Scientist: Our target is a staphylobilin-producing heme oxygenase from a Planctomycetota bacterium, and our binder is an 89-residue miniprotein.

The target sequence is MFIVMNRFQVTPGREQDFMDAFMGRARAIDSVPGFLGLDMLKPQGAGAFISLTRWASEEDFVAWTKSDAFKQGHARRHPGMFQGPPVLEQYQVFDSTFEKGD

The starting binder is SSKEEAIRKVMELIREGLRRFAINPPGVTPEALRRMFNRIEEVLKRTGFKDKEELIELLLDRLDEIVGGSKDLRRVLIAFIISLYYYLP

A model of the two together, with the target as the first chain:
């Protein structure tokens, strides 16, 4: 299993705008081969908003980045919403206490 | 030409963006990055692009050509490309 975290630098005062924009996104990713789930994380103190996606494999994630589903999900612009570039982190799961679908 | 000027500006943005991701994964050397930058520039000169959206699509479509089979370079370039959707003007 491969996990991708995108850490957003949301401009102070724009947090609700970010959440509203994300909840109104196109959901084309839901049908992408190898996509296992998405969690949107709101920091409960210091920290970043995070999109966390789970994939059956790294190659499934890479294939998604080349797909029409990816283009549809990333077509929107968000002026002023971010005070800096997001940081994308990519993880191979080396151990888990959750079974797939658990 | 205006195409060459646009490409030069994009290459400056790519180099700056990769500095912001200044965590060099194992196996990514300055020489490997330089070769990747040269391949990106060659792709941009060969095909061209009209806007940010077309630039991003081109880089993703040519991803494997650009990174030359290096998974480490692929991870770095994907992270940069995804950041373009959210941050660049």
């Amino acid at each position: 299993m491969f996990i991708v975290m995108n850490r957003f630098q949301v401009t102070p005062g724009r947090e609700q705008d970010f959440m509203d924009a994300f909840m109104g996104r196109a959901r084309a990713i839901d049908s992408v081969p190898g996509f296992l789930g998405l969690d949107m994380l709101k920091p409960q103190g210091a920290g970043a908003f995070i999109s966390l996606t789970r994939w059956a494999s790294e190659e499934d994630f890479v294939a998604w980045t080349k797909s029409d589903a990816f283009k549809q999900g990333h077509a929107r612009r968000h002026p002023g919403m971010f005070q800096g570039p997001p940081v994308l982190e990519q993880y191979q799961v080396f151990d888990s206490t959750f079974e797939k679908g658990d | 030409s205006s195409k060459e000027e646009a490409i030069r500006k994009v290459m400056e943005l790519i180099r700056e963006g990769l500095r912001r991701f200044a965590i060099n994964p194992p196996g990514v050397t300055p020489e490997a990055l330089r070769r990747m930058f040269n391949r990106i520039e060659e792709v941009l000169k060969r095909t061209g692009f009209k806007d940010k959206e077309e630039l991003i699509e081109l880089l993703l479509d040519r991803l494997d050509e650009i990174v030359g089979g290096s998974k480490d370079l692929r991870r770095v370039l994907i992270a940069f490309i995804i950041s373009l959707y959210y941050y660049l003007p």

Where do they meet?

Colleague: The binder's third and fourth helices lie against a surface of target helices, strands and loops. Every structure and binding effect here is computed rather than measured, and may be mistaken.

Scientist: Assess whether the binder mutations R74K and R75T together damage binding.

Colleague: They do; predicted binding suffers badly. Both arginines form salt bridges with target Glu58. Arg74 also reaches target Glu59 and Val62, while Arg75 hydrogen-bonds to the backbone of target Gln90. The mutant has no reliable bound arrangement, perhaps because shorter side chains cannot sustain that network.

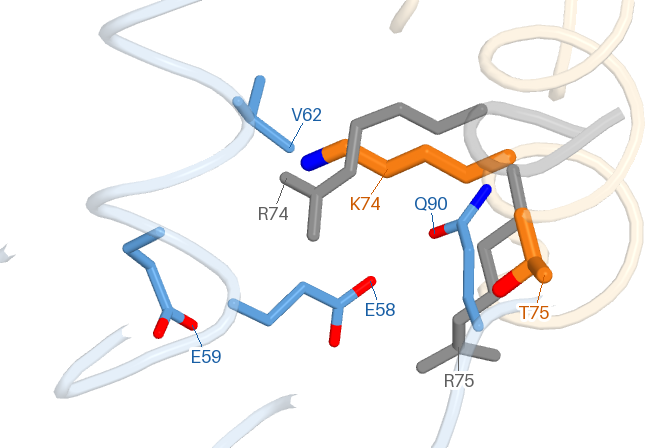
R74K and R75T, with old side chains gray, new ones orange, and target Glu58, Glu59, Val62 and Gln90 blue. Each close-up shows one of several predicted models, with close polar atoms joined by dashes; the text counts only contacts that most of the models share.

Scientist: How's binding affected by E57Q?

Colleague: It isn't, really, in the prediction. Glutamine rests against target Lys71 as glutamate does, so the charge seems dispensable. The starting design remains the parent, our best so far.

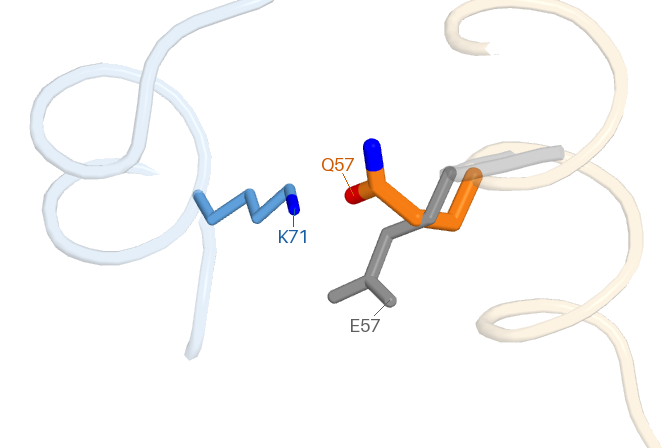
E57Q beside target Lys71.

Scientist: With R75Q and Y85M, is binding tightened or loosened?

Colleague: Greatly loosened, by the look of the prediction. In the parent, Arg75 pairs with target Glu58, and Tyr85 lies against target Phe70 and His74. The mutant cannot be placed with confidence. Glutamine cannot form that salt bridge, but this round doesn't separate the two mutations.

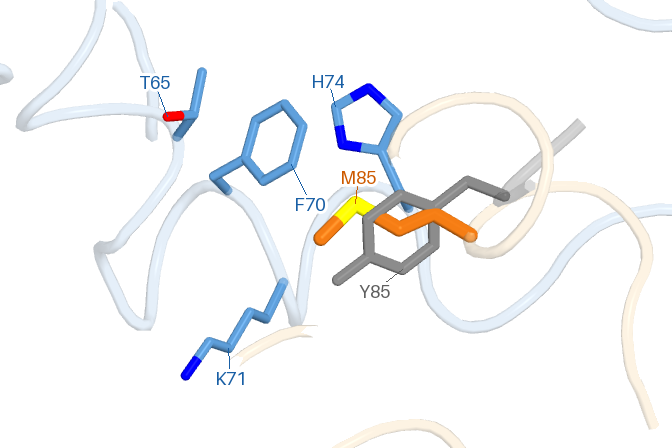
Y85M near target Thr65, Phe70, Lys71 and His74.

Scientist: Assess whether Y86F damages binding.

Colleague: It doesn't; predicted binding is stable. The ring still nestles against target Phe8, Phe82 and Pro86. It loses its packing and hydrogen bond with target His74, so the hydroxyl appears to add little.

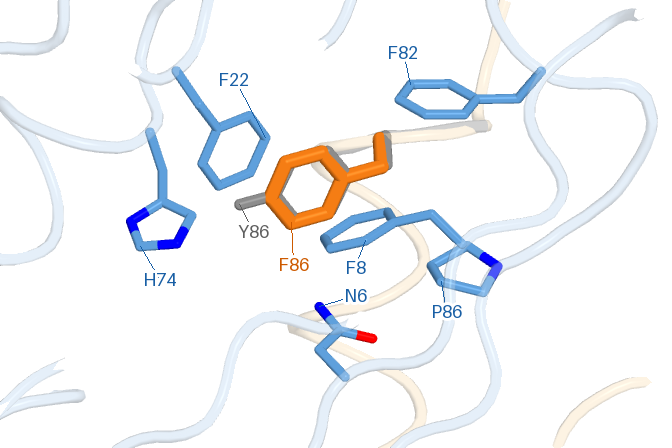
Y86F among target Phe8, His74, Phe82 and Pro86.

Scientist: How's binding affected by K71H with S83V?

Colleague: Very negatively, as modelled. In the parent, binder Lys71 forms a salt bridge with target Glu59, and Ser83 sits against target Pro86. No dependable complex emerges for the mutant. Lost charge or crowding by the branched valine could be responsible.

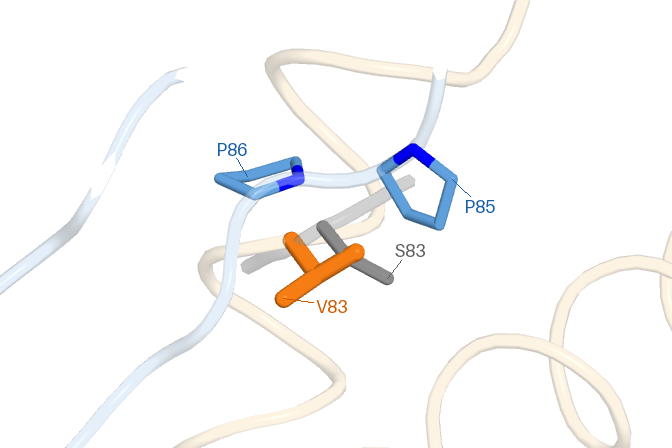
S83V beside target Pro85 and Pro86.

Scientist: With D64Y and I78T, is binding tightened or loosened?

Colleague: Much loosened, the prediction suggests. Asp64's salt bridge to target Lys66 gives way to a glancing tyrosine contact. Thr78 keeps isoleucine's contact with target Phe61 but loses Val62. Elsewhere, binder Leu60, Leu63 and Lys71 lose contacts, and a new salt bridge from Glu57 to target Lys71 apparently cannot compensate.

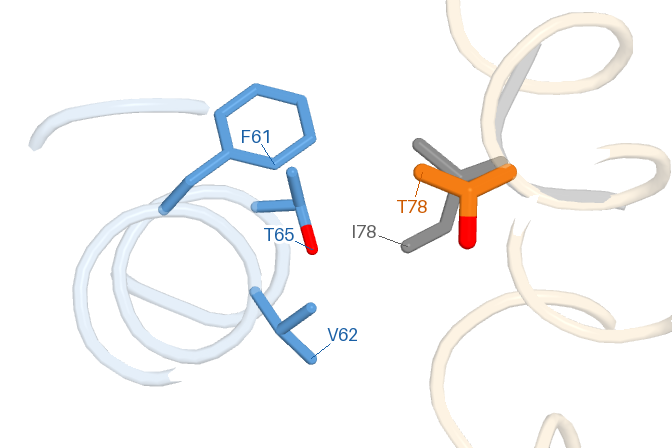
I78T near target Phe61, Val62 and Thr65.

Scientist: Assess whether Y85A damages binding.

Colleague: It doesn't; computed binding holds steady. Alanine loses target Phe70 but still touches His74, and binder Ser83 gains a hydrogen bond to the backbone of target Pro86. The ring seems optional, which casts suspicion on R75Q in the earlier pair.

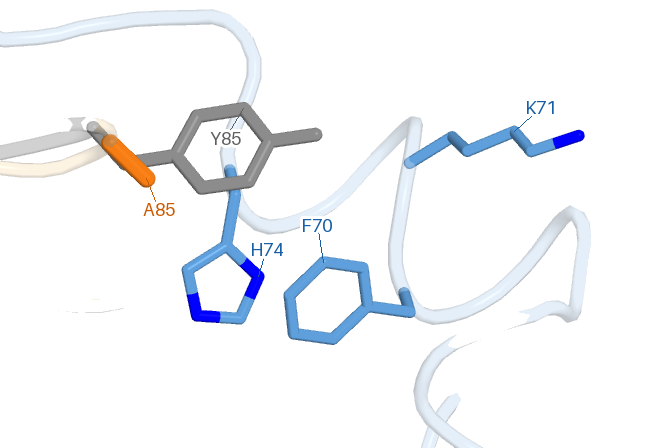
Y85A near target Phe70, Lys71 and His74.

Scientist: How's binding affected by L60Y?

Colleague: Negatively, in the prediction. Leucine fits against target Thr65 and Phe70. Tyrosine hydrogen-bonds to Thr65 but trades Phe70 for Lys66, while binder Glu57, Leu63 and Asp64 lose their contacts. The larger ring may displace the third helix.

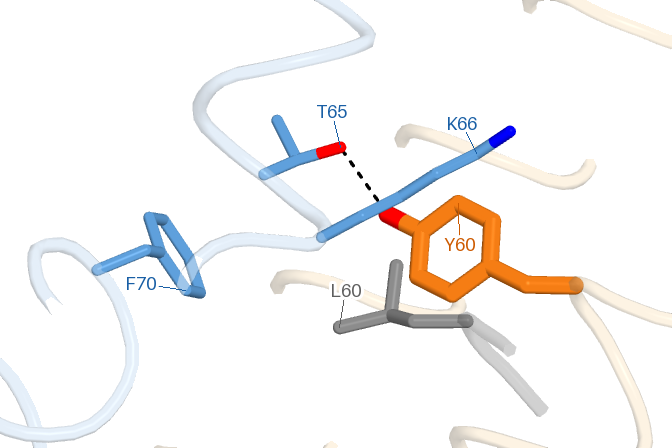
L60Y beside target Thr65, Lys66 and Phe70.

Scientist: With I78N, is binding tightened or loosened?

Colleague: Sharply loosened, as computed. Isoleucine covers target Phe61 and Val62, and with asparagine the binder finds no convincing placement. Burying an amide against those nonpolar groups probably costs hydrogen bonds to water without replacing them.

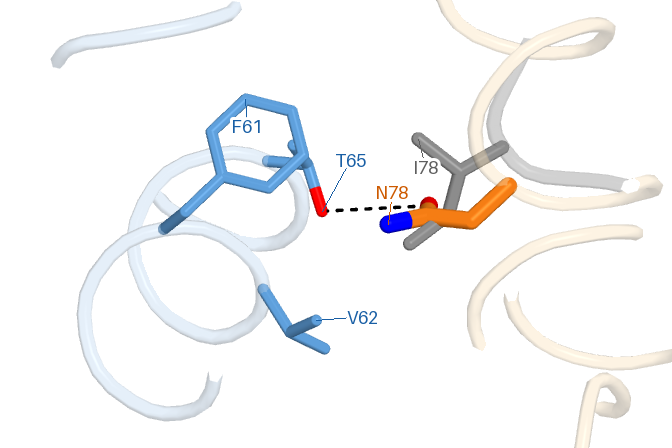
I78N near target Phe61, Val62 and Thr65.

Scientist: Assess whether I82S damages binding.

Colleague: It does; predicted binding suffers severely. Ile82 spans target Phe70 on a helix and Leu88 on a strand. Serine is probably too small and polar to fill that space, and the binder's position becomes uncertain.

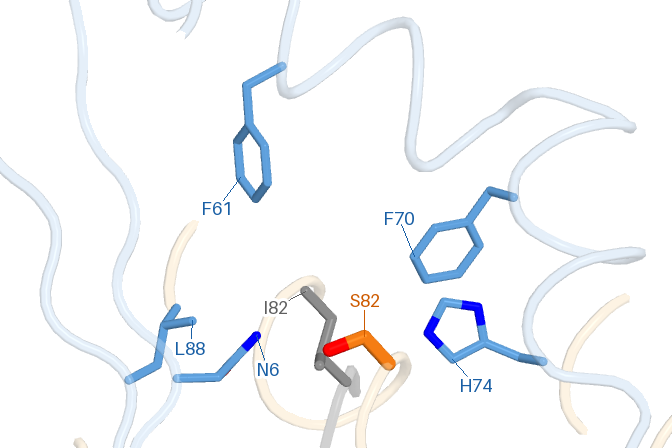
I82S among target Phe61, Phe70 and Leu88.

Scientist: How's binding affected by F21Q?

Colleague: Positively, in the prediction, so this becomes the parent. Both side chains, on the first helix, only graze target Pro86, Val87 and Leu88. Binder Tyr87 gains contact with target Gln83, while Leu63 loses target Lys66. Those shifts don't clearly explain the gain.

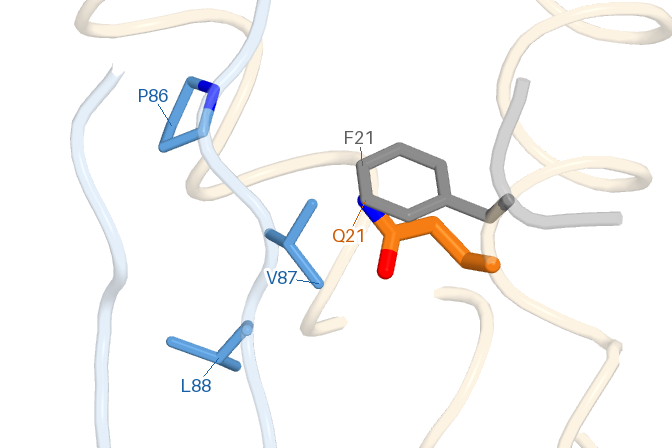
F21Q near target Pro86, Val87 and Leu88.

Scientist: With Y85K, is binding tightened or loosened?

Colleague: Seemingly neither, as modelled. Lysine keeps tyrosine's contacts with target Phe70 and His74 and adds a hydrogen bond to Phe70's backbone. Binder Leu88 gains target Arg77, but Tyr87 loses target Gln83. The parent stays.

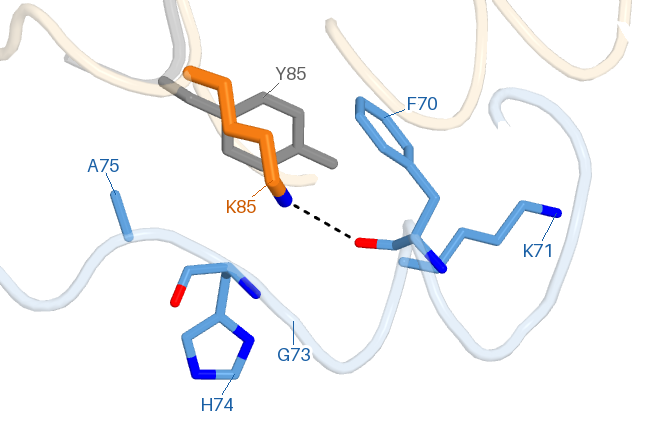
Y85K beside target Phe70, Lys71 and His74.

Scientist: Assess whether I78Y damages binding.

Colleague: It does; computed binding suffers greatly, leaving no trustworthy complex. Tyrosine is probably too bulky for isoleucine's place against target Phe61 and Val62. Taken with asparagine, that suggests both shape and hydrophobicity matter here.

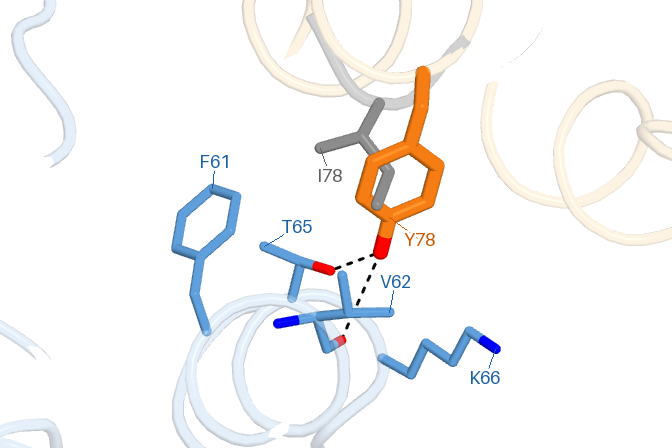
I78Y near target Phe61, Val62, Thr65 and Lys66.

Scientist: How's binding affected by E57D?

Colleague: Hardly at all, in the prediction. Aspartate keeps the contact with target Lys71 and adds a salt bridge. Such pairs often bring little where water competes for both charges.

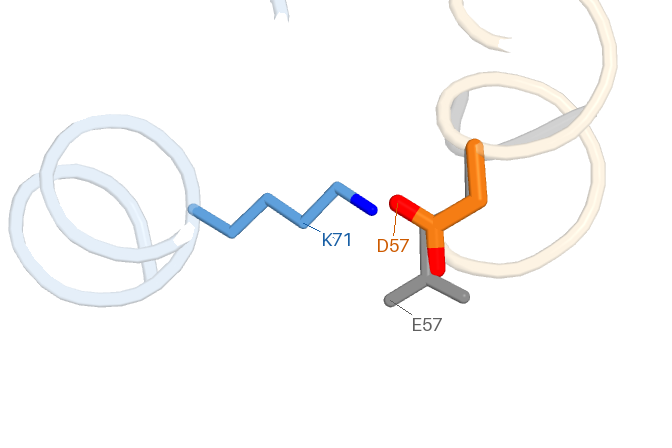
E57D beside target Lys71.

Scientist: With K52D, is binding tightened or loosened?

Colleague: Neither, by the look of the prediction. Lys52, on the third helix, puts a positive charge near target Arg77. Aspartate removes that repulsion but scarcely reaches the arginine, which may be why little changes.

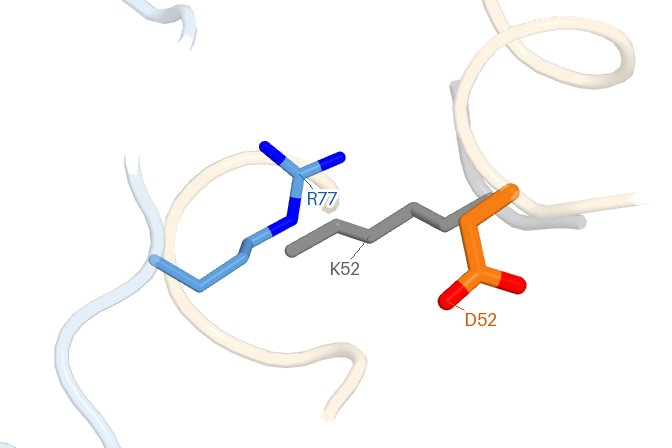
K52D near target Arg77.

Scientist: Assess whether P25Y damages binding.

Colleague: It doesn't; predicted binding improves, and P25Y joins F21Q in the parent. The loop proline has no lasting target contact, whereas tyrosine brushes target Gln90, and binder Leu63 regains target Lys66. Replacing proline might let the loop settle differently, but that is conjecture.

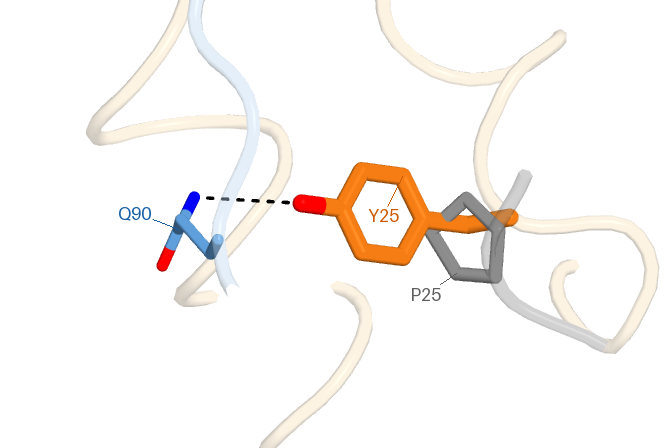
P25Y near target Gln90.

Scientist: How's binding affected by Y25L with A79K?

Colleague: Negatively, as computed. Leu25 gives up the light touch on target Gln90. Lys79 still meets target Leu88, as alanine does, but brings a long, charged side chain to a nonpolar contact. Either mutation could account for the decline.

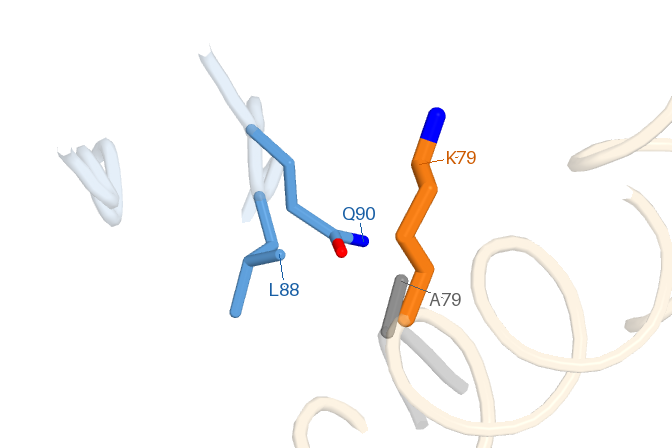
A79K beside target Leu88 and Gln90.

Scientist: With L60V and A79T, is binding tightened or loosened?

Colleague: Loosened, the prediction suggests. Val60 touches target Lys66 instead of Thr65 and Phe70. Thr79 keeps target Leu88 and adds a hydrogen bond to Gln90. Losing Phe70 echoes L60Y, though threonine's extra bulk could also contribute.

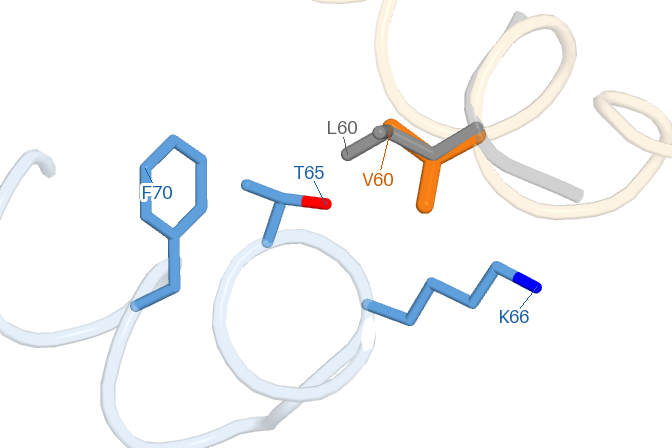
L60V beside target Thr65, Lys66 and Phe70.

Scientist: Assess whether N24L with Y85N damages binding.

Colleague: It doesn't; modelled binding improves, and both are kept. Asn24, on the first helix, makes no steady contact, whereas leucine skims target Val87, Leu88 and Glu89. Asn85 keeps target His74 but loses Phe70. Leucine may suit that strand, but neither mutation is tested alone.

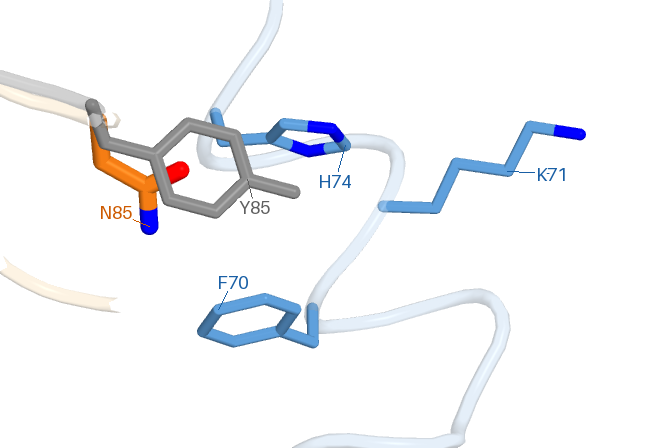
Y85N near target Phe70, Lys71 and His74.

Scientist: Which design ranks best overall?

Colleague: The one carrying F21Q, N24L, P25Y and Y85N. Its predicted binding is far better than the starting design's, and its interface is modelled with confidence.

Its sequence is SSKEEAIRKVMELIREGLRRQAILYPGVTPEALRRMFNRIEEVLKRTGFKDKEELIELLLDRLDEIVGGSKDLRRVLIAFIISLNYYLP

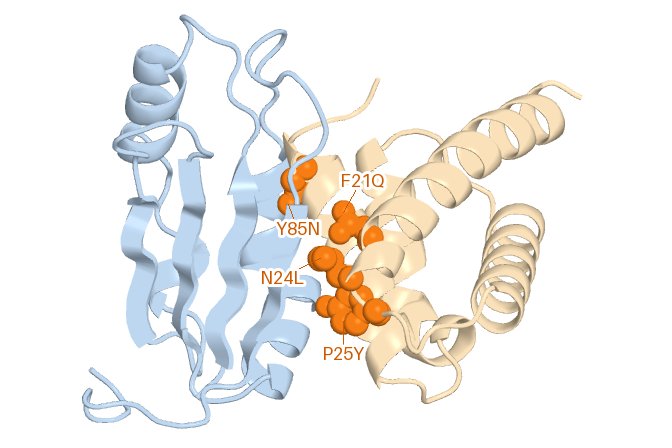
The final complex, with the target pale blue, the binder pale orange, and side chains that differ from the start as orange spheres.

Scientist: So what does this target want from a binder?

Colleague: The predictions favor a closely fitted hydrophobic center, most clearly binder Ile78 and Ile82, supported by Leu60, over target Phe61, Val62, Phe70 and Leu88. At binder position 86, either tyrosine or phenylalanine serves against target Phe8, Phe82 and Pro86. They also favor keeping Arg74 and Arg75 by target Glu58 and Glu59, and small residues at binder 79 and 83, though that evidence comes from paired mutations.

At the binder's rim, they favor Gln21, Tyr25 and the pairing of Leu24 with Asn85. Position 85 accepts varied side chains, and charge changes at 52 and 57 do little. They argue against polar replacements at 78 or 82, a bulky ring at 60 or 78, and giving up central packing to gain a hydrogen bond.